Student: What is the target, and where does the binder sit?

Tutor: It is the tyrosine-protein kinase CpsD from Streptococcus agalactiae serotype Ia. The site is a strand flanked by helices. An 86-residue minibinder pairs its first strand with that strand, laying its first helix on one side and its sheet on the other. All structures and binding changes here are computed, with none measured at the bench.

Student: Here is the target sequence: MTRLEIVDSKLRQAKKTEEYFNAIRTNIQFSGKENKILAITSVREGEGKSTTSTSLALSLAQAGFKTLLIDADTRNSVMSGTFKATGTIKGLTNYLSGNADLGDIICETNVPRLMVVPSGKVPPNPTALLQNAYFNKMIEAIKNIFDYIIIDTPPIGLVVDAAIIANACDGFILVTQAGRIKRNYVEKAKEQMEQSGSKFLGIILNKVSESVATYGDYGDYGNYGKRDRKRK

And the starting binder, our first baseline: GRFFPEVVDDFFVKFLFIVEKTMEKRGQKEGSFALFIAEKDGKVSVFLVLLNINPKILEEIRQLLKDYLKEQGFTNVEFRVSLYHN

Backbone model:
Amino acid sequence: MTRLEIVDSKLRQAKKTEEYFNAIRTNIQFSGKENKILAITSVREGEGKSTTSTSLALSLAQAGFKTLLIDADTRNSVMSGTFKATGTIKGLTNYLSGNADLGDIICETNVPRLMVVPSGKVPPNPTALLQNAYFNKMIEAIKNIFDYIIIDTPPIGLVVDAAIIANACDGFILVTQAGRIKRNYVEKAKEQMEQSGSKFLGIILNKVSESVATYGDYGDYGNYGKRDRKRK
Amino acid sequence: GRFFPEVVDDFFVKFLFIVEKTMEKRGQKEGSFALFIAEKDGKVSVFLVLLNINPKILEEIRQLLKDYLKEQGFTNVEFRVSLYHN
Repeated sequence: MTRLEIVDSKLRQAKKTEEYFNAIRTNIQFSGKENKILAITSVREGEGKSTTSTSLALSLAQAGFKTLLIDADTRNSVMSGTFKATGTIKGLTNYLSGNADLGDIICETNVPRLMVVPSGKVPPNPTALLQNAYFNKMIEAIKNIFDYIIIDTPPIGLVVDAAIIANACDGFILVTQAGRIKRNYVEKAKEQMEQSGSKFLGIILNKVSESVATYGDYGDYGNYGKRDRKRK
Repeated sequence: GRFFPEVVDDFFVKFLFIVEKTMEKRGQKEGSFALFIAEKDGKVSVFLVLLNINPKILEEIRQLLKDYLKEQGFTNVEFRVSLYHN
């Protein structure tokens, strides 16, 4: 089994907010014991989605729950900067494309009871990979192995991928940066995720700041991750 | 899962607005919060978890949310508010 180490700086960062995320974890558990497979999404990039996903998974593992953290932001993985690995790593996109077995992509970490599926390489067809039968087969295979599964998704405000992923989940949490995103965009993101059939559990707003005119626009929808492809 | 009524959806949006507006009005420049709403046994529970927020602003937010729910006719509501600093 492949090992991915969470770097010390990220562990120290998570420690600073440990009690905050312990309270969030407890509220998720109070909402219903059936809420085991959780999608984490945002309106746009840069809103703390990956840090939130990692910190919540750490809280669950430290509370004694067998936890799987899946990096499903296959277009632009920020979570990959959390890990240190030796050698070639196979991830979610390798499995979904039929180029790896499920056992090859579930990695141990240096945190007890926490395992990780890294994103893998950016595929040419990200949305189509998520729609194929391997994704649902993966969820069915792992849901009885882990107590909690946290899935870090692409921003729902930019691409449809999060809604596809959330259809296989028990619920979702919306992460946004306070004071930077227009409320109608938050409302639209929530509606898109709910239309997929996923249950809205709550919202996490990172860092309250003075009003700032740097909002994501749904007009950029569908372009997330395409910058690399255009430059080839 | 059960479809949540439009009234519950309105609560999330209105609560977000109340929290952000109060923080802005009171000059709170730092901090994070999480808002969860659950219904259990006919009782609505509102969970507000705060990080690095002034306790005086917390009490104002709690009262404003409580007042809003009362205006909407909800009297069987439990508020659970937690505040942390790092």

Does F17D/R80I improve the fit?

Tutor: No, predicted binding worsens, so the baseline stays. In the binder's helix, F17 rests against target R183, which aspartate hardly reaches despite its opposite charge. R80I, in the third strand, loses a faint contact with target F30. Either could be responsible.

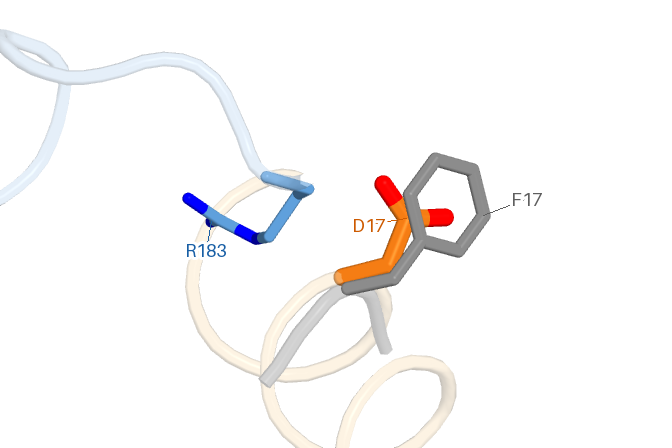
F17D beside target R183, with the old side chain gray, the new one orange and target residues blue. The close-ups each come from a single predicted structure, whose polar contacts are dashed; the description keeps to bonds found in a majority of the models.

Student: Would L35H/L50A make a stronger or weaker binder?

Tutor: Stronger, in the prediction, and it becomes the baseline. In the first strand, H35 keeps the backbone hydrogen bond to target I203 and adds packing against it. Second-strand position 50 only grazes target Y20 either way. The binder's F12 and F15 also gain contacts, so the helix may sit better.

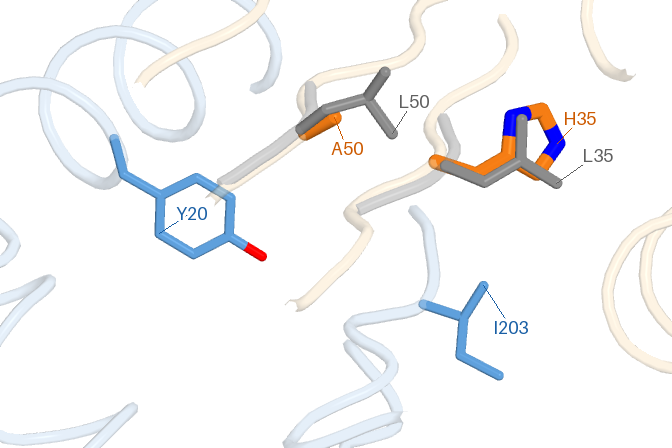
L35H/L50A with target Y20 and I203.

Student: Does S45Y/V49N gain or lose affinity?

Tutor: It gains predicted affinity, and both second-strand mutations carry forward. Y45 lies against target F30, which serine scarcely reached. N49 stays against target Y20 and adds a hydrogen bond to target N27. Both the aromatic contact and the amide pairing plausibly help.

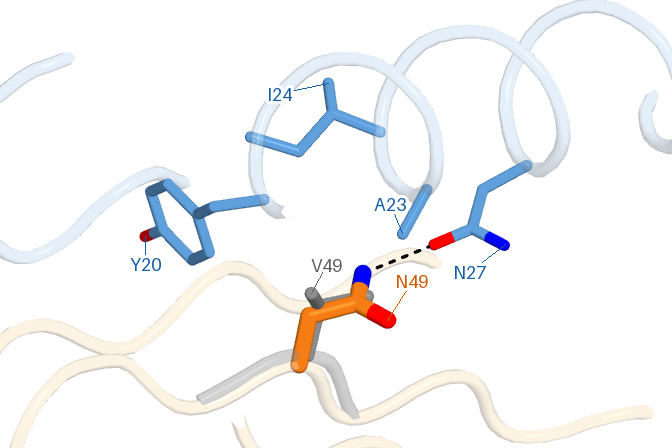
V49N with target Y20, A23, I24 and N27.

Student: What is the expected effect of F12N/F17M?

Tutor: It should diminish binding, so it is dropped. M17 meets target R183, but N12 loses phenylalanine's contacts with target E187 and K190. It also puts a polar amide against target F200 and I203, probably a poor match for those hydrophobic residues.

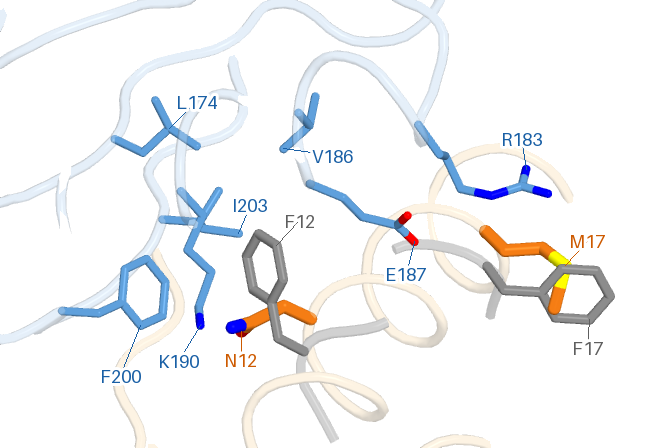
F12N/F17M with target R183, E187, K190, F200 and I203.

Student: Does F12M/L16D improve complementarity?

Tutor: Yes, modelled binding improves slightly, making this the baseline. Flexible, nonpolar M12 lies along target F200 through I203. D16 gives up leucine's contacts with target V186 and L205 but forms a salt bridge with R183.

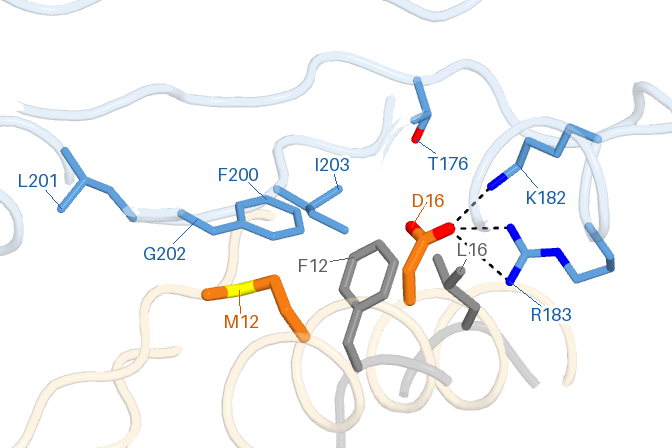
F12M/L16D with target R183 and F200 through I203.

Student: Would D16L/Y45F be stronger or weaker?

Tutor: Neither; predicted binding is comparable, and the baseline stays. Leucine trades the salt bridge for target I181, V186, I203 and L205, apparently an even exchange. F45 still meets target F30, suggesting the tyrosine hydroxyl is dispensable.

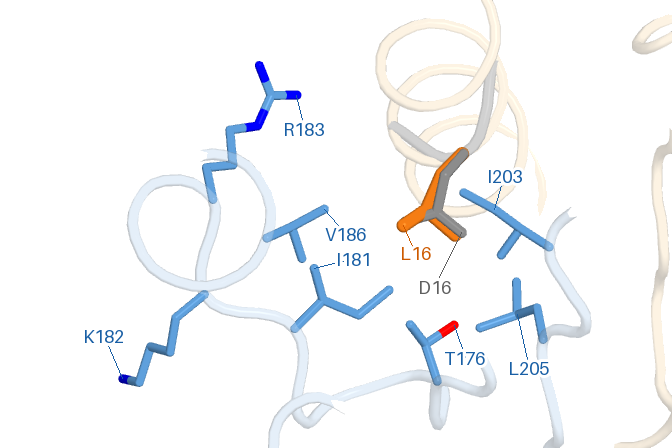
D16L with target I181, R183, V186, I203 and L205.

Student: Does A34L/F36Y gain or lose affinity?

Tutor: It loses a great deal of predicted affinity and is set aside. In the first strand, F36 reaches into a hydrophobic pocket including target I24, I28 and I173. Tyrosine loses those contacts and hydrogen-bonds to target S31. Its hydroxyl may resist burial, or the bulkier L34 may crowd target I24 and I204.

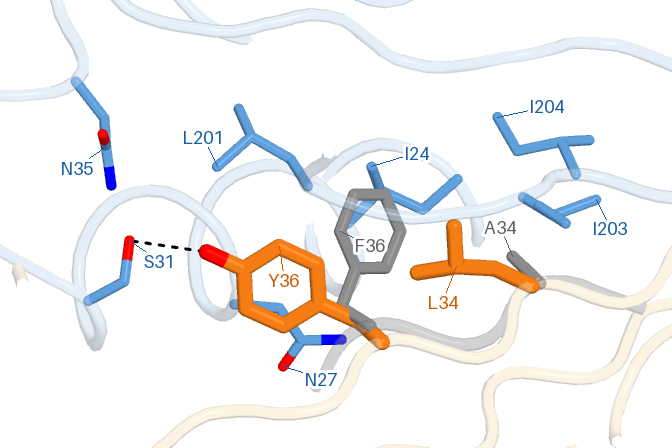
A34L/F36Y with target I24, N27, S31, L201 and I204.

Student: What should Y84L/N86Q do to binding?

Tutor: It is expected to diminish it sharply, so we keep the baseline. Third-strand Y84 covers target E19, Y20 and A23, while leucine retains only A23. At the binder's tail, Q86 loses the hydrogen bond to target K16's backbone. The binder docks differently, suggesting this end helps position it.

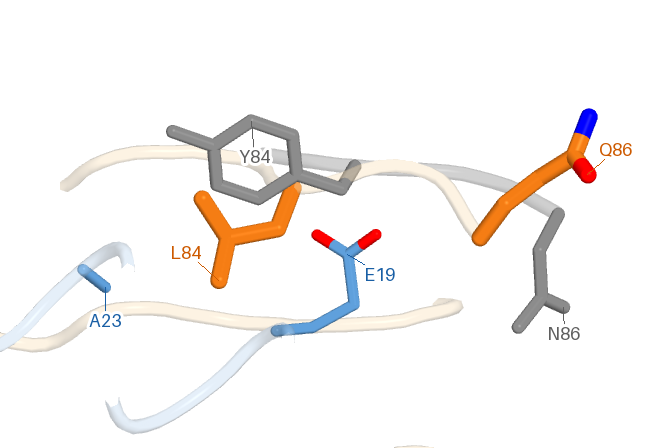
Y84L/N86Q with target E19 and A23, the old binder laid onto the new pose.

Student: Does E20V/R80Y improve the interface?

Tutor: No, computed binding is far worse, and neither is kept. In the helix, valine loses E20's salt bridge to target R183 and its hydrogen bond to the backbone of target G179. Y80 leaves target F30, and the binder shifts. Losing the polar anchor is a plausible cause.

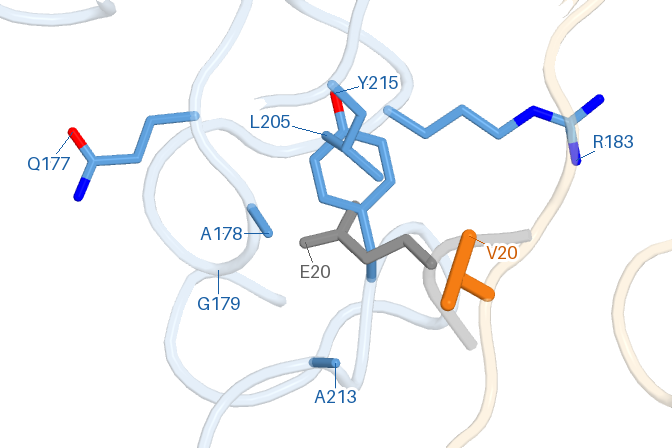
E20V with target A178, G179, R183 and Y215.

Student: Would you call F33W/H35M stronger or weaker?

Tutor: Much weaker, by prediction, so the baseline holds. Binder position 33 moves its backbone pairing from target L205 to K207, and position 35 from I203 to L205. The strand thus slips by two residues, though which mutation drives this is unclear.

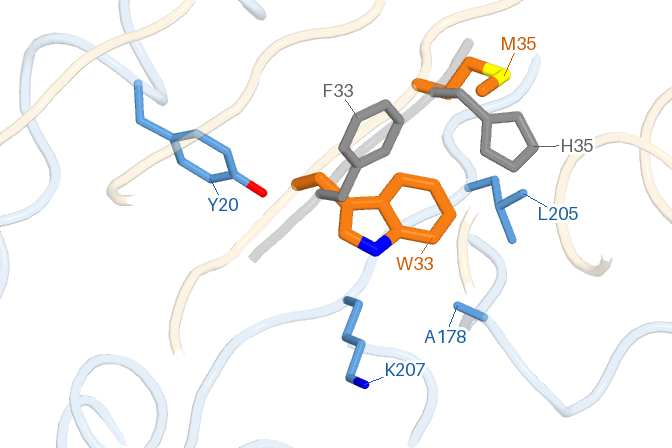
F33W/H35M with target Y20, A178, L205 and K207, the old binder laid onto the new pose.

Student: Does R80D/N86T gain or lose affinity?

Tutor: Neither; predicted affinity is about the same, and the baseline stays. D80 loses target F30, while T86 touches target K16 without the hydrogen bond. Those lost interactions seem optional, which points toward E20V and Y84L in the earlier losses without proving it.

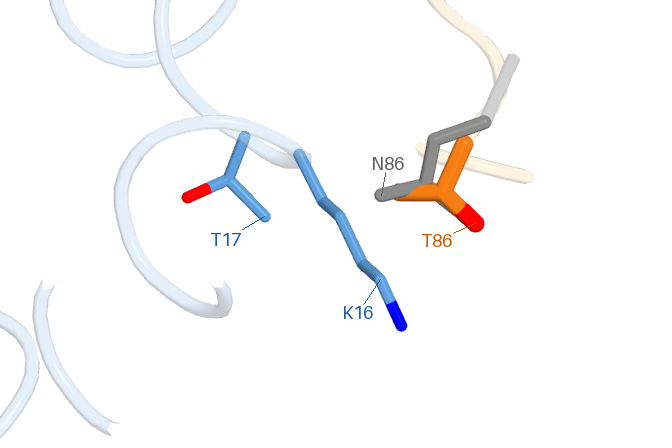
N86T with target K16 and T17.

Student: What effect is expected from D16L/K29H?

Tutor: Essentially none, so it is not adopted. Leucine again swaps the salt bridge to target R183 for hydrophobic packing. Binder position 29, in a loop, only brushes target V208 with either side chain.

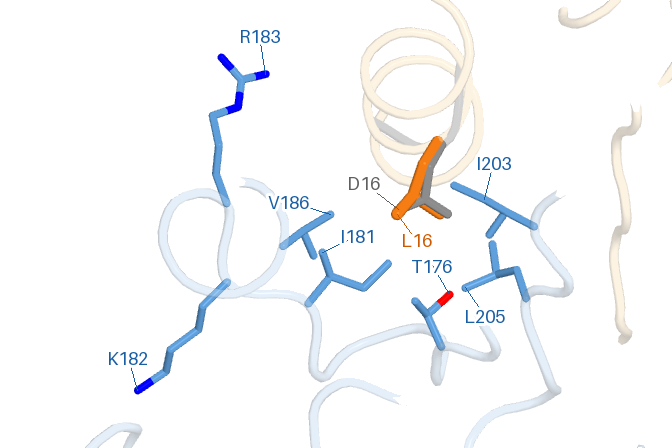
D16L beside target I181, R183, V186, I203 and L205.

Student: Does D9Y/H35Y improve complementarity?

Tutor: No, predicted binding worsens, and we keep the baseline. In the helix, Y9 removes a like-charge pairing with target E194 and reaches V186, but loses F200. Y35 keeps its backbone bond to target I203 without histidine's packing. Either larger ring may fit less well.

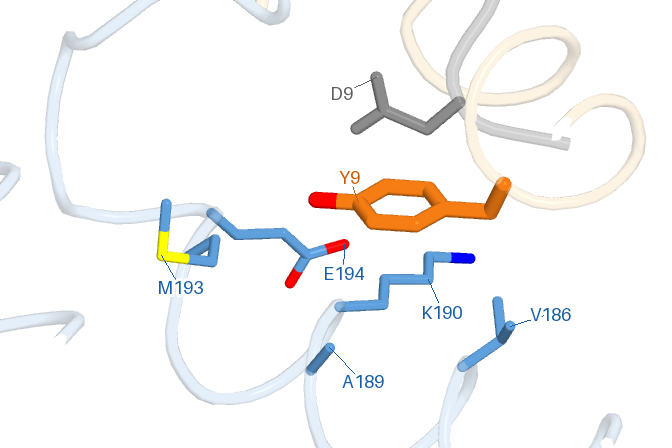
D9Y with target V186, K190 and E194, the old binder laid onto the new pose.

Student: Would D9G/D16L be stronger or weaker?

Tutor: Neither, in the prediction, so nothing carries forward. Glycine nearly loses contact with target K190, E194 and F200, while L16 takes up its hydrophobic contacts. D9 appears dispensable, at least alongside leucine.

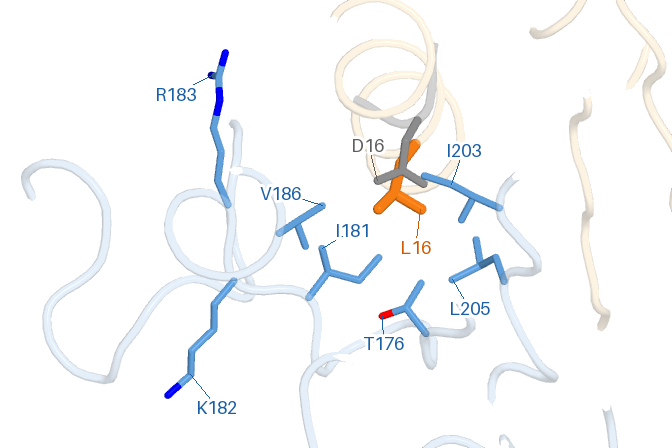
D16L with target T176, I181, R183, V186, I203 and L205.

Student: Does L51A/N86E gain or lose affinity?

Tutor: It loses heavily in modelled affinity and is dropped. Alanine gives up second-strand L51's contacts with target T17 and Y20, and E86 brings negative charge beside target E19. The binder sits differently; lost packing and repulsion could both contribute.

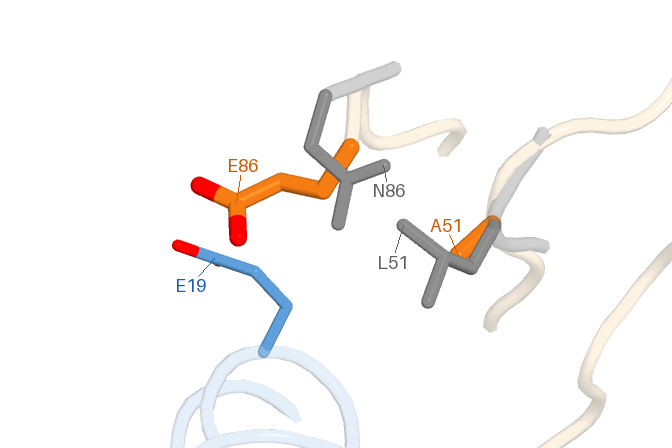
L51A/N86E with target E19, the old binder laid onto the new pose.

Student: What is the expected effect of S32T/F36V?

Tutor: Binding is expected to fall steeply, so the baseline stands. In the first strand, T32 still contacts target Y20 and N206, but V36 loses target I24, I173, L201 and G202. Valine is probably too short to fill the pocket.

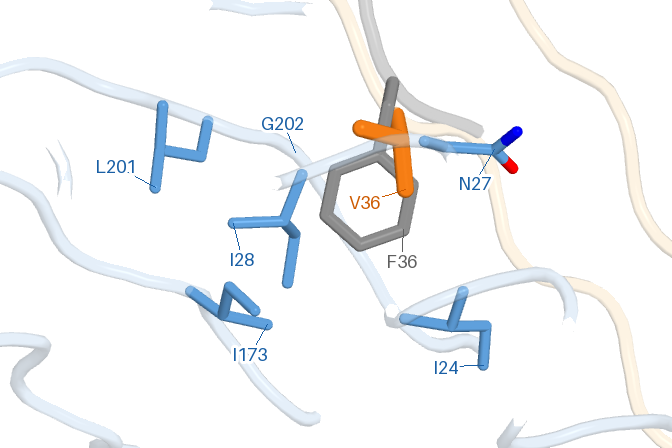
F36V with target I24, N27, I28, I173, L201 and G202.

Student: Does D10E/S32G improve the fit?

Tutor: No, predicted binding is about unchanged, and the baseline stays. In the helix, E10 loses both a salt bridge with target K190 and a like-charge pairing with E187, which may cancel. G32 loses the hydrogen bond to target N206, apparently at little cost.

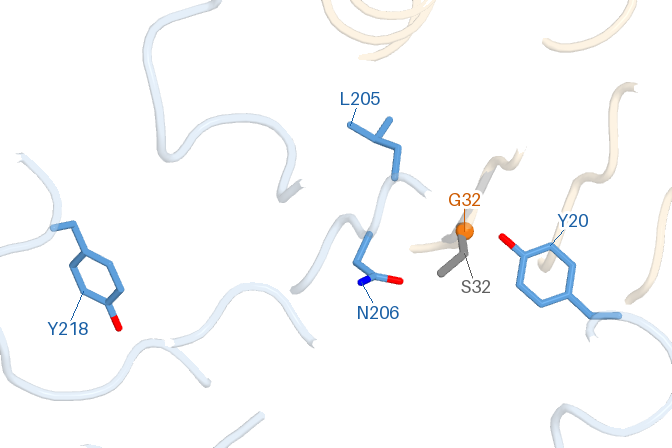
S32G with target Y20, L205 and N206.

Student: Would F33M/N49W be stronger or weaker?

Tutor: Far weaker, as modelled, and it is not kept. M33 retains backbone pairing with target L205. W49 loses the hydrogen bond to target N27 and bonds to the backbone of target A23 instead. Its bulk may disturb the fit, since binder M12 and V13 also lose contacts, but F33M could share the blame.

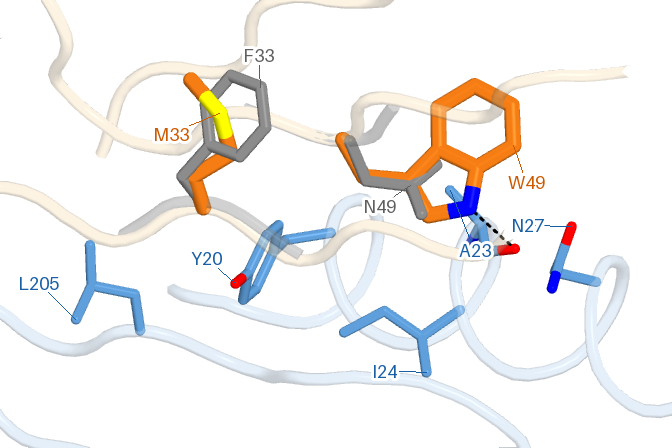
F33M/N49W with target Y20, A23, I24, N27 and L205.

Student: Which variant ranks best overall?

Tutor: The one carrying F12M/L16D/L35H/S45Y/V49N/L50A, which has a confidently modelled interface and is predicted to bind far better than the start: GRFFPEVVDDFMVKFDFIVEKTMEKRGQKEGSFAHFIAEKDGKVYVFLNALNINPKILEEIRQLLKDYLKEQGFTNVEFRVSLYHN

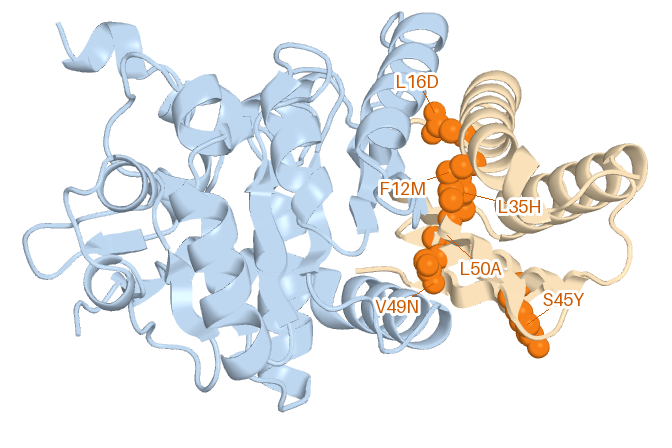
The final complex, with the target pale blue, the binder pale orange and side chains that differ from the start as orange spheres.

Student: So what does this target want from a binder?

Tutor: Since mutations come in pairs, individual roles are inferred. The predictions favor a first strand paired with target I203, L205 and K207, carrying F33, a small A34, H35 and a pocket-filling F36. Across the binder's sheet, they favor an aromatic at 45 against target F30, N49 bonding to target N27, and L51 and Y84 around target Y20.

In the binder's helix, they favor a nonpolar residue at 12 and E20 near target R183, while position 16 accepts aspartate or leucine. Binder positions 9, 10, 29, 32, 80 and 86 tolerate some substitutions. The predictions argue against shrinking F36 or giving it a hydroxyl, enlarging positions 33 to 35 or 49, trimming L51 or Y84, and placing an acid beside target E19.